# Tuning a helical minibinder against ribosomal protein L7Ae

The binder covers a largely helical surface of the 50S ribosomal protein L7Ae from Acidaminococcus, where hydrophobic side chains lie among several lysines.

Target sequence: MKTDEQLYFALGLAQKAGKTASGDMAVSEALKKGMGCYAVLAEDAAPRTVEKVVALCKETHVPFTKRLTAARLGQALGKAPRAAVVLLDKNFMKMMI

Starting binder, 84 residues: SDDDDDRKERGLIRKLIYLFEAYESYARRLRRSRRNRRLRRRLRRVLRAIERALIALVRLTRDSPFRRRFRAFARYVRRFIRRN

Predicted complex (target, then binder):
């Protein structure tokens, strides 16, 4: 049951628990500080943004996926569209993978 | 809006994490033994527990956009149980 609906729900739970980072600066800072567990990139994220986030994920050994639109990612968090979201707690990663 | 509701919400989030882990464990085992009726029954029990926890979470969630999203997922899980 690892569907987009489950991912969308799990992101909402993580946000309610205060365990997400989203937005360009917050994502970069979380990854660089070793706080990131998993990254979700929007299907429609700009190529430059994708390259930047993927490079950081690879450098810091954080797994990632491209799923959902930026609008849907923002909506899951109760925020404006988000090109990327980083999870800060491994427990929520388990609900997505 | 009091501290009790926040505590109950956090408890339900922890319970859901545990239940999803259990679901994935049973689902993995069932993929290796697709006709195992005992495993299928255990998987269904975990799915029903997930549904009950989601319904309880909806009642505790006061933020309308999150409550609506959690309710939609509870309905998705119910349909999934009925189809499988």
């Amino acid at each position: 049951m690892k569907t987009d609906e489950q991912l969308y729900f799990a992101l909402g739970l993580a946000q309610k628990a205060g365990k997400t980072a989203s937005g360009d600066m917050a994502v970069s800072e979380a990854l660089k500080k070793g706080m990131g567990c998993y990254a979700v990139l929007a299907e429609d994220a700009a190529p430059r943004t994708v390259e930047k986030v993927v490079a950081l994920c690879k450098e810091t050994h954080v797994p990632f996926t491209k799923r959902l639109t930026a609008a849907r990612l923002g909506q899951a968090l109760g925020k404006a569209p988000r090109a990327a979201v980083v999870l800060l707690d491994k427990n929520f990663m388990k609900m997505m993978i | 809006s009091d501290d009790d509701d926040d505590r109950k919400e956090r408890g339900l989030i922890r319970k859901l994490i545990y239940l999803f882990e259990a679901y994935e464990s049973y689902a993995r085992r069932l993929r290796r033994s697709r006709r195992n009726r005992r495993l299928r029954r255990r998987l269904r029990r975990v799915l029903r527990a997930i549904e009950r926890a989601l319904i309880a979470l909806v009642r505790l969630t006061r933020d309308s956009p999150f409550r609506r999203r959690f309710r939609a997922f509870a309905r998705y899980v119910r349909r999934f149980i009925r189809r499988n």

The binder's first helix lies against target Phe9, Phe92 and Met95 and forms salt bridges with target Lys16 and Lys94. Its third helix covers the target from Met1 to Lys16, while the second contributes little.

All structures and outcomes here are computed predictions, not measurements. In each round, a script mutates the working design, the best binder so far.

## Round 1: Glu21Asp + Leu54Asp + Phe80Leu

Binder Glu21 forms a salt bridge with target Lys94, while binder Leu54 and Phe80 touch target Phe9 and Met1, respectively. The variant scores far below the working design, with no reliable binding pose. A carboxylate beside an aromatic ring is a likely liability, and the shorter Asp21 may also miss the lysine.

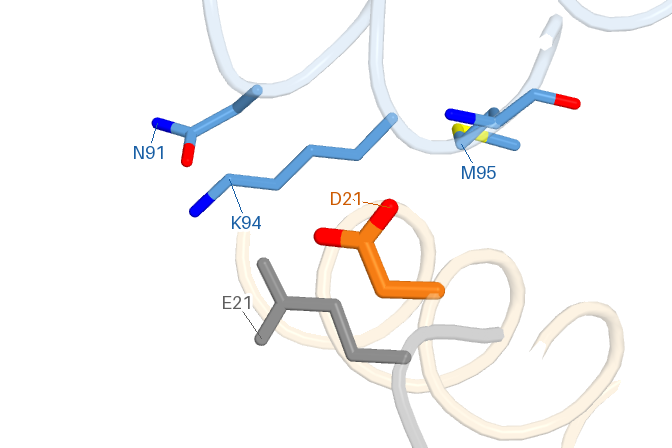
Glu21Asp laid onto the earlier pose near target Asn91, Lys94 and Met95, with the old side chain gray, the new one orange and target residues blue. In every panel, a dashed line is a polar contact in that particular model; the discussion ignores those that don't recur across predictions.

## Round 2: Leu57Ala + Phe66Tyr

Binder Leu57 grazes target Leu13, and binder Phe66 sits among target Gly12, Gln15, Lys16 and Leu77. This pair scores far below the working design and cannot be placed with confidence. Alanine may leave a cavity in the binder, or the new hydroxyl may be buried without a partner.

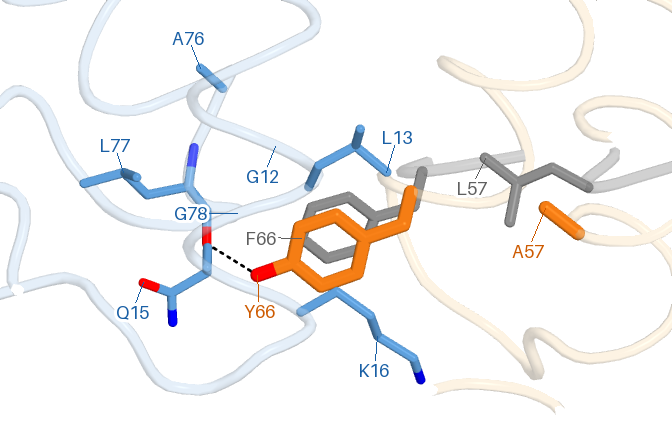
Phe66Tyr + Leu57Ala near target Gly12, Leu13, Gln15 and Lys16.

## Round 3: Phe20Tyr + Leu47Val + Leu57Ile

Binder Phe20 contacts target Met1, Gln6, Phe9 and Met95. In the second helix, Leu47 meets target Met1 and Leu57 brushes target Leu13. The result scores far below the working design, its docking uncertain. Possibly the hydroxyl suits this greasy patch poorly, or the two beta-branched residues strain their helix.

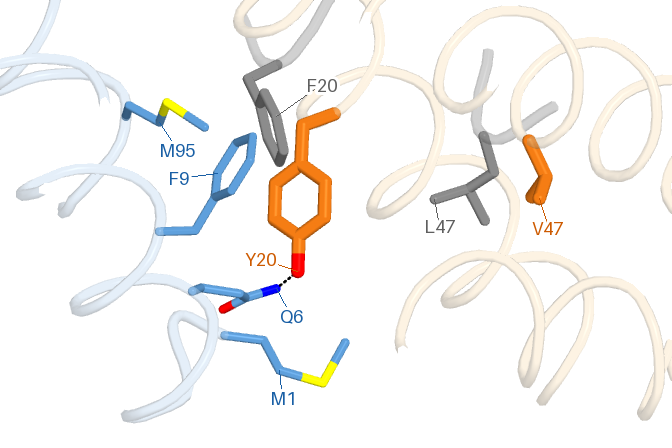
Phe20Tyr + Leu47Val with target Met1, Gln6, Phe9 and Met95.

## Round 4: Phe73Leu + Val77Leu + Phe80Met

On the binder's third helix, Phe73 rests against target Glu5, Gln6 and Phe9. Binder Phe80 touches target Met1, which binder Val77 only just reaches. The trio scores far below the working design and yields no convincing complex. Removing two aromatic rings together may cost too much packing.

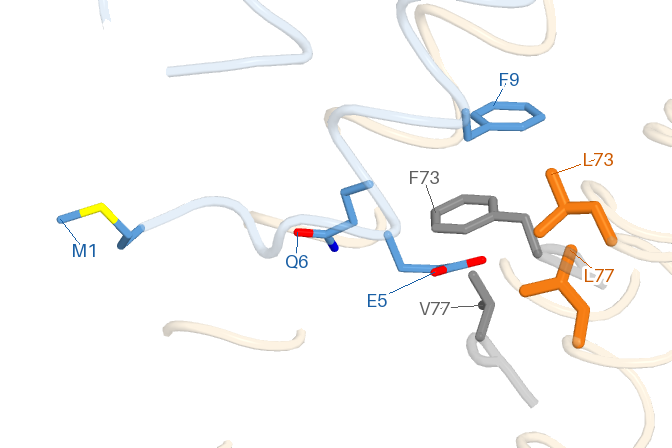
Phe73Leu + Val77Leu beside target Met1, Glu5, Gln6 and Phe9.

## Round 5: Glu21Tyr + Asp63Trp + Tyr76Ala

Binder Glu21 pairs with target Lys94, binder Asp63 skims target Lys16 from a loop, and binder Tyr76 covers target Met1 and Glu5. The variant scores far below the working design, without a dependable pose. Losing two acids near lysines could be responsible, as could losing the ring at position 76.

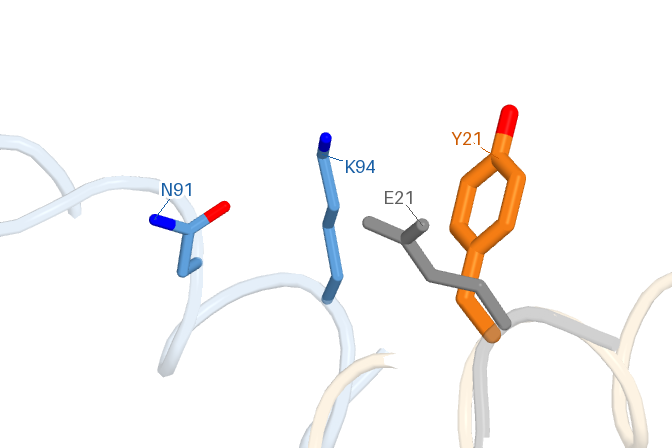
Glu21Tyr laid onto the earlier pose, near target Asn91 and Lys94.

## Round 6: Glu24Asp + Leu57Ala + Tyr76His

Binder Glu24 lies against target Lys2, binder Leu57 is at the edge of target Leu13, and binder Tyr76 meets target Met1 and Glu5. Together the mutations score far below the working design, and the pose is unresolved. All three shrink a side chain, which may loosen the packing.

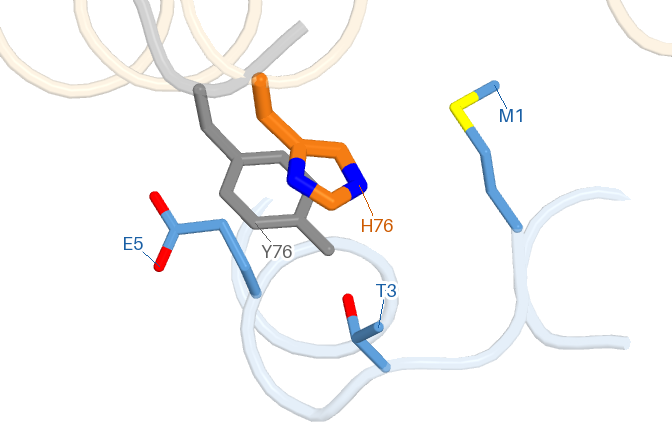
Tyr76His with target Met1, Thr3 and Glu5.

## Round 7: Phe66Trp + Phe70Tyr

These binder rings sit one turn apart in the third helix. Phe66 touches target Gly12, Gln15, Lys16 and Leu77; Phe70 touches target Phe9, Gly12, Leu13 and Lys16. The pair scores above the working design, and both mutations are carried forward.

Trp66 now covers the residues Phe70 used to touch, while Tyr70 keeps target Phe9 and Leu13. Because glycine has no side chain, target Gly12 probably leaves a hollow that suits the broad indole ring. Either mutation, or both, could supply the gain.

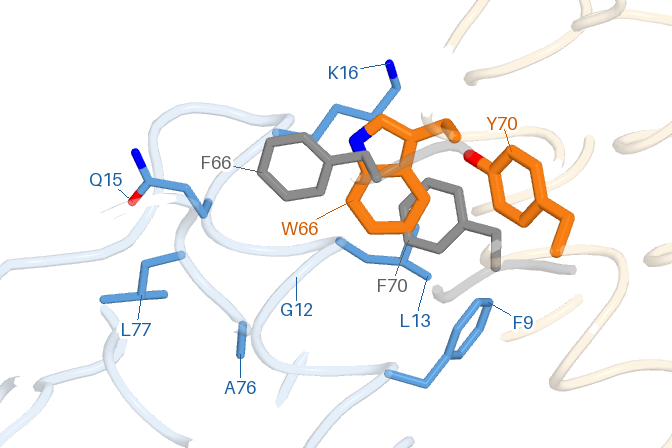
Phe66Trp + Phe70Tyr against target Phe9, Gly12, Leu13 and Lys16.

## Round 8: Glu9Gln + Glu21Arg + Leu54Ala

Binder Glu9 and Glu21 form salt bridges with target Lys16 and Lys94, and binder Leu54 touches target Phe9. This variant scores far below the working design. Binder Gln9 still touches target Lys16 and binder Arg21 hydrogen-bonds to target Asn91, but both bridges vanish and Ala54 loses contact. The lost charge pairing plausibly outweighs the new bond.

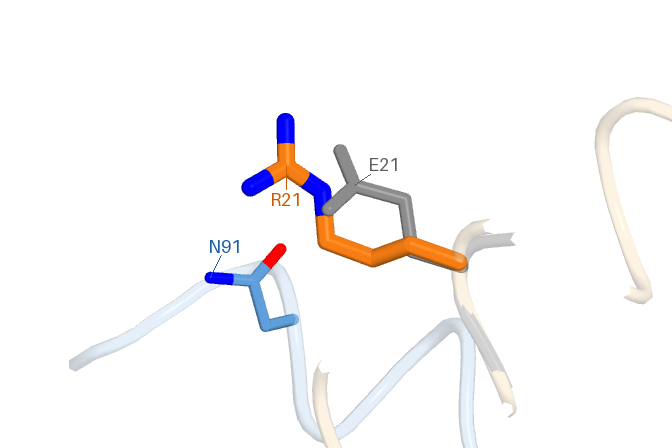
Glu21Arg near target Asn91, with the old binder laid onto the new pose.

## Round 9: Ile13Met + Ile17Ala + Phe20Tyr

Along the binder's first helix, Ile13 meets target Leu13; Ile17 meets target Asn91, Lys94 and Met95; and Phe20 meets target Met1, Gln6 and Met95. The combination scores far below the working design, with no trustworthy pose. Alanine probably opens a gap in this hydrophobic stripe. Phe20Tyr is again a suspect, though it is never tested alone.

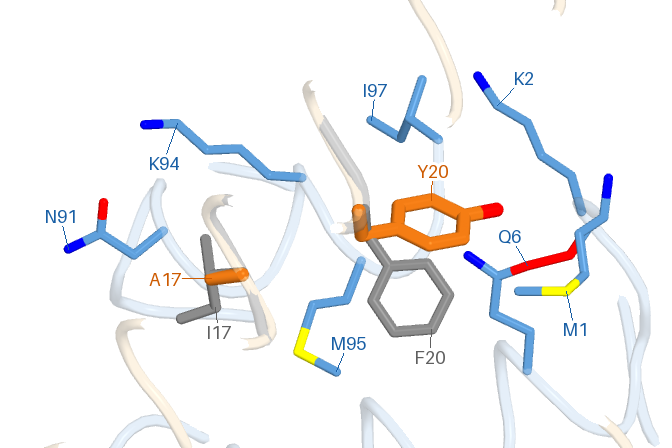
Phe20Tyr + Ile17Ala laid onto the earlier pose, near target Met1, Gln6, Asn91 and Met95.

## Round 10: Ile17Val + Glu21Asn + Arg69Lys

Binder Ile17 contacts target Asn91, Lys94 and Met95, and binder Glu21 pairs with that lysine. Binder Arg69 hydrogen-bonds to the backbone of target Gln75 and Ala76. The variant scores above the working design and replaces it.

The pose shifts. Val17 meets target Asn91 and Phe92, Asn21 rests on target Lys94, and Lys69 hydrogen-bonds to target Tyr8 and the Gln75 backbone. Binder Ile13 gains target Lys16 and Phe92. Smaller side chains may let the first helix seat better. Both salt bridges lost in round 8 disappear here too, so their loss alone is unlikely to explain that result.

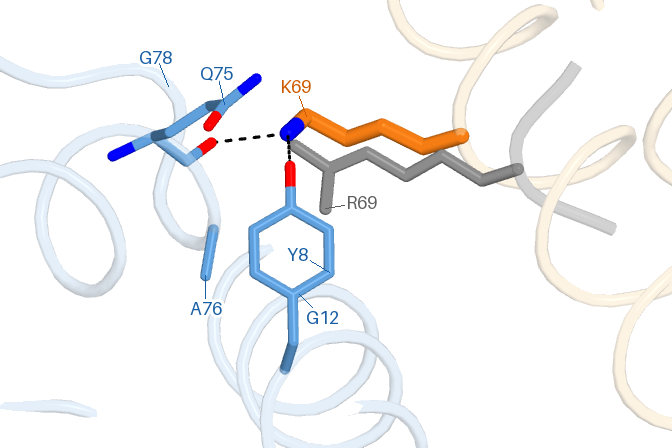
Arg69Lys among target Tyr8, Gln75 and Ala76.

## Round 11: Tyr76Phe + Phe80Gly

Binder Tyr76 now hydrogen-bonds to target Thr3 and covers target Glu5, Gln6 and Phe9, while binder Phe80 touches target Met1. The pair scores about level with the working design and is not kept. Phe76 retains the packing without the hydrogen bond, and Gly80 makes no lasting contact. Both the hydroxyl and the ring at position 80 seem dispensable here.

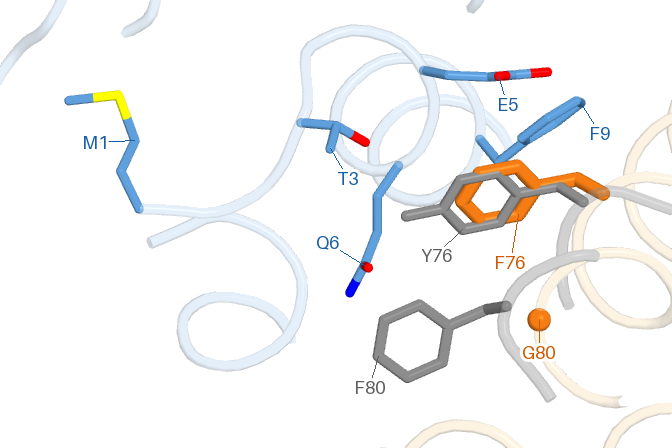
Tyr76Phe + Phe80Gly with target Met1, Thr3, Glu5, Gln6 and Phe9.

## Round 12: Glu9Ala + Tyr70Phe

Binder Glu9 leans on target Lys16, and binder Tyr70 on target Leu13. The mutations score far below the working design, leaving the binder's placement uncertain. An acid near the lysine may matter even without a salt bridge, or the Tyr70 hydroxyl may help alongside binder Trp66. This round cannot separate the two.

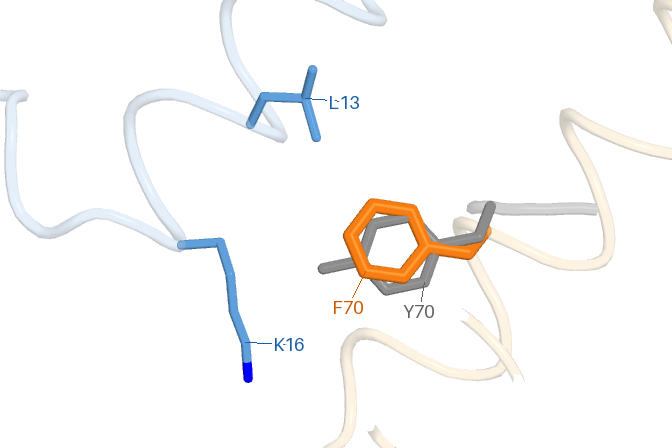
Tyr70Phe beside target Leu13 and Lys16.

## Round 13: Asp5Ala + Glu24Asp + Phe73His

Binder Asp5 has no regular target partner, binder Glu24 forms a salt bridge with target Lys2, and binder Phe73 contacts target Phe9 and Leu13. The variant scores below the working design. Ala5 stays off the target and Asp24 keeps the bridge. His73 retains target Phe9 and hydrogen-bonds to target Gln6, but leaves Leu13. A polar ring may fit this hydrophobic spot poorly.

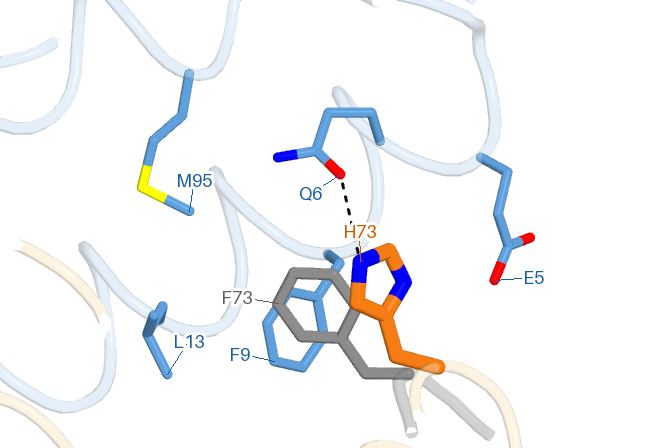
Phe73His near target Gln6, Phe9 and Leu13.

## Round 14: Leu16Tyr + Leu43Val + Phe73Leu

Binder Leu16 touches target Leu13, binder Leu43 lies outside the interface, and binder Phe73 meets target Phe9 and Leu13. This set scores above the working design, and all three mutations are kept.

The pose moves again. Tyr16 spans target Leu13 and Met95, Leu73 holds target Phe9, and Val43 stays clear. Binder Val17 gains target Met95, and binder Asn21 hydrogen-bonds to the backbone of target Asn91 and Met95, while binder Lys69 loses its hydrogen bonds. A closer fit of the first helix may explain the gain. Phe73Leu also appears in round 4, so that loss probably depended on its companions or the earlier pose.

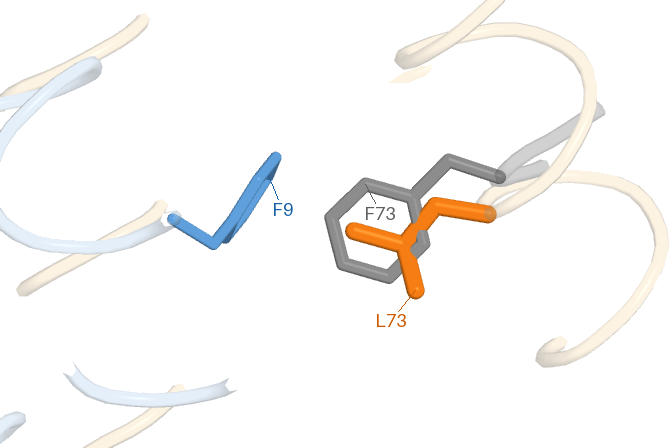
Phe73Leu beside target Phe9, with the old binder laid onto the new pose.

## Round 15: Glu24Asp + Ser64Pro

Binder Glu24 pairs with target Lys2, while Ser64, in a binder loop, makes no consistent contact. The variant scores about the same as the working design, which stays. Asp24 preserves the bridge, suggesting either acid will serve. Binder Asp63 gains a salt bridge to target Lys16, and binder Tyr16 loses target Met95, changes that may cancel.

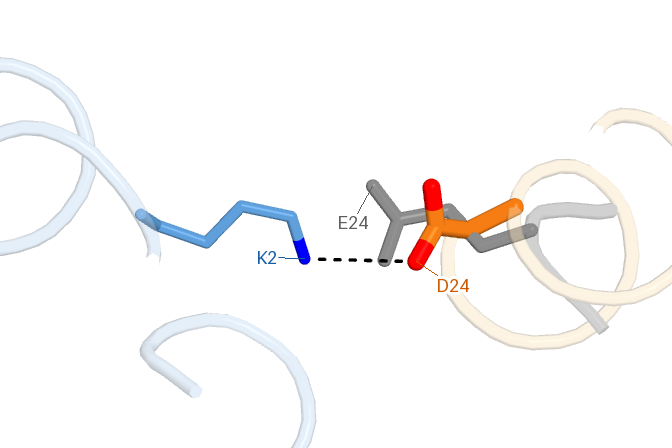
Glu24Asp with target Lys2.

## Round 16: Arg10Leu + Tyr18Ala + Ser33Arg

Binder Arg10 rests on target Ala17; binder Tyr18 and Ser33 have no stable target contacts. These mutations score below the working design. Leu10 still reaches target Ala17, but binder Arg14 now lies near target Lys19, and binder Tyr16 loses target Met95. Repulsion between the two positive charges may contribute.

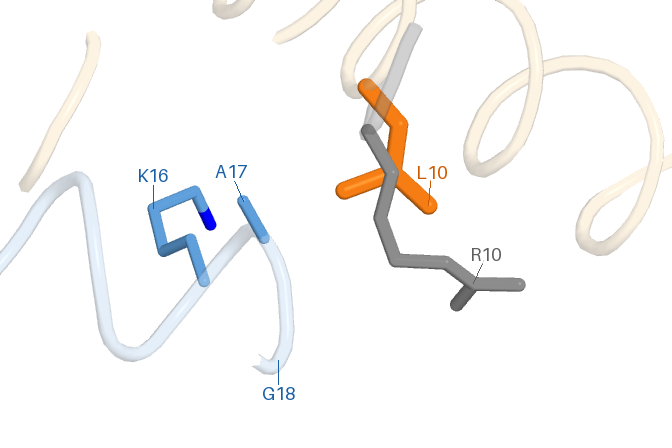
Arg10Leu near target Lys16, Ala17 and Gly18.

## Round 17: Arg34Pro + Ala72Asn

Neither binder Arg34, in a loop, nor Ala72, in the third helix, steadily touches the target. The pair scores roughly even with the working design and is set aside. The new residues also stay off the target, which probably explains the indifference.

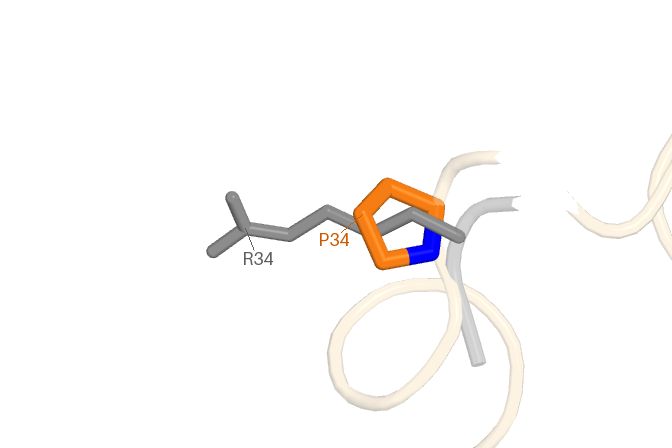
Arg34Pro, with no target residue near enough to draw.

## Round 18: Arg10Leu + Arg35Gly + Ala72Asn

Of these binder residues, only Arg10 has a steady partner, target Ala17. The variant scores below the working design. Leu10 keeps that contact and binder Phe20 gains target Lys2, so the contacts do not explain the drop. Arg10Leu, shared with round 16, is a suspect but is never isolated.

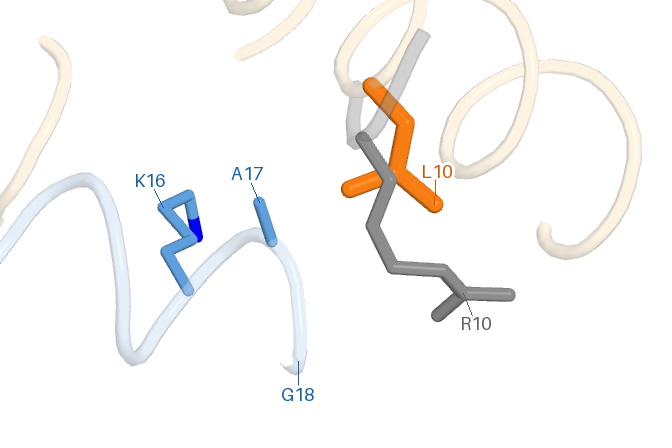
Arg10Leu alongside target Lys16, Ala17 and Gly18.

## Round 19: Glu24Asp + Val58Ala

Binder Glu24 bridges to target Lys2, and binder Val58 sits off the interface in the second helix. The result scores on a par with the working design and is not adopted. Asp24 again holds the bridge. Binder Tyr16 gains target Phe9 and binder Asp63 pairs with target Lys16, perhaps offset by binder Arg28 approaching the like-charged target Lys2.

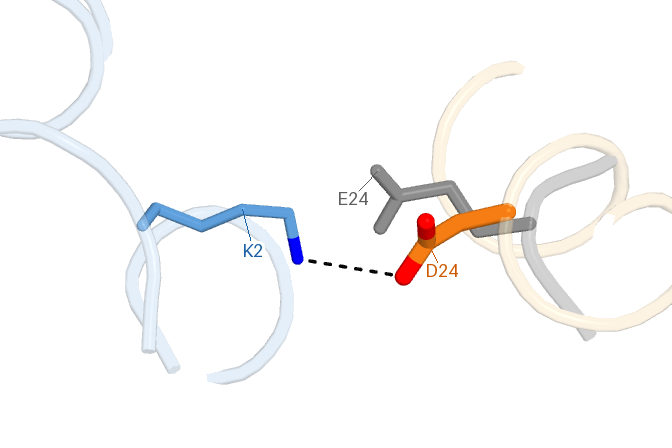
Glu24Asp beside target Lys2.

## The final design

The best design comes from round 14 and scores far above the start, with a confidently predicted interface. It carries Leu16Tyr + Ile17Val + Glu21Asn + Leu43Val + Phe66Trp + Arg69Lys + Phe70Tyr + Phe73Leu.

Final sequence: SDDDDDRKERGLIRKYVYLFNAYESYARRLRRSRRNRRLRRRVRRVLRAIERALIALVRLTRDSPWRRKYRALARYVRRFIRRN

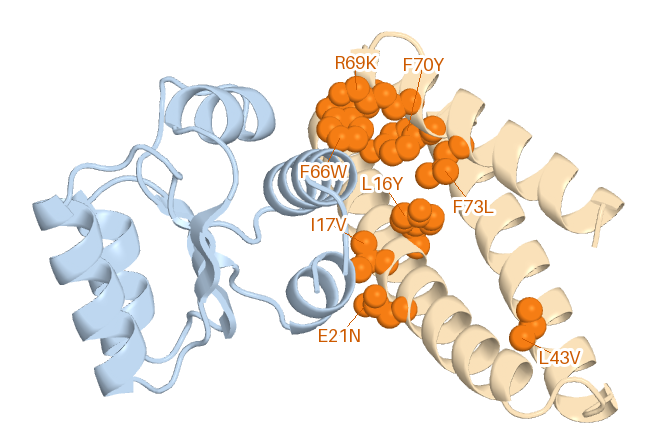
The final complex, with the target pale blue, the binder pale orange and side chains that differ from the start as orange spheres.

## What this target wants from a binder

The predictions favor a hydrophobic stripe on the binder's first helix, with Ile13, Tyr16, Val17 and Phe20 covering target Leu13, Phe92 and Met95. Beside it, a small neutral amide, binder Asn21, reaches the target backbone. On the third helix they favor a broad aromatic, Trp66, over target Gly12, and a nonpolar residue such as Leu73 against target Phe9. Binder Tyr70 is worth keeping with Trp66, although it ends without a steady target contact.

At the edges, the favored design places acids at binder positions 9 and 24, opposite target Lys16 and Lys2; either glutamate or aspartate serves at 24. It also keeps binder Arg10 against target Ala17.

The predictions disfavor combinations that cut binder positions 9 or 17 to alanine, add polarity at 20, 54 or 73, or put leucine at 10. Since every round changes several residues, these preferences are inferences, and they may change when the pose shifts.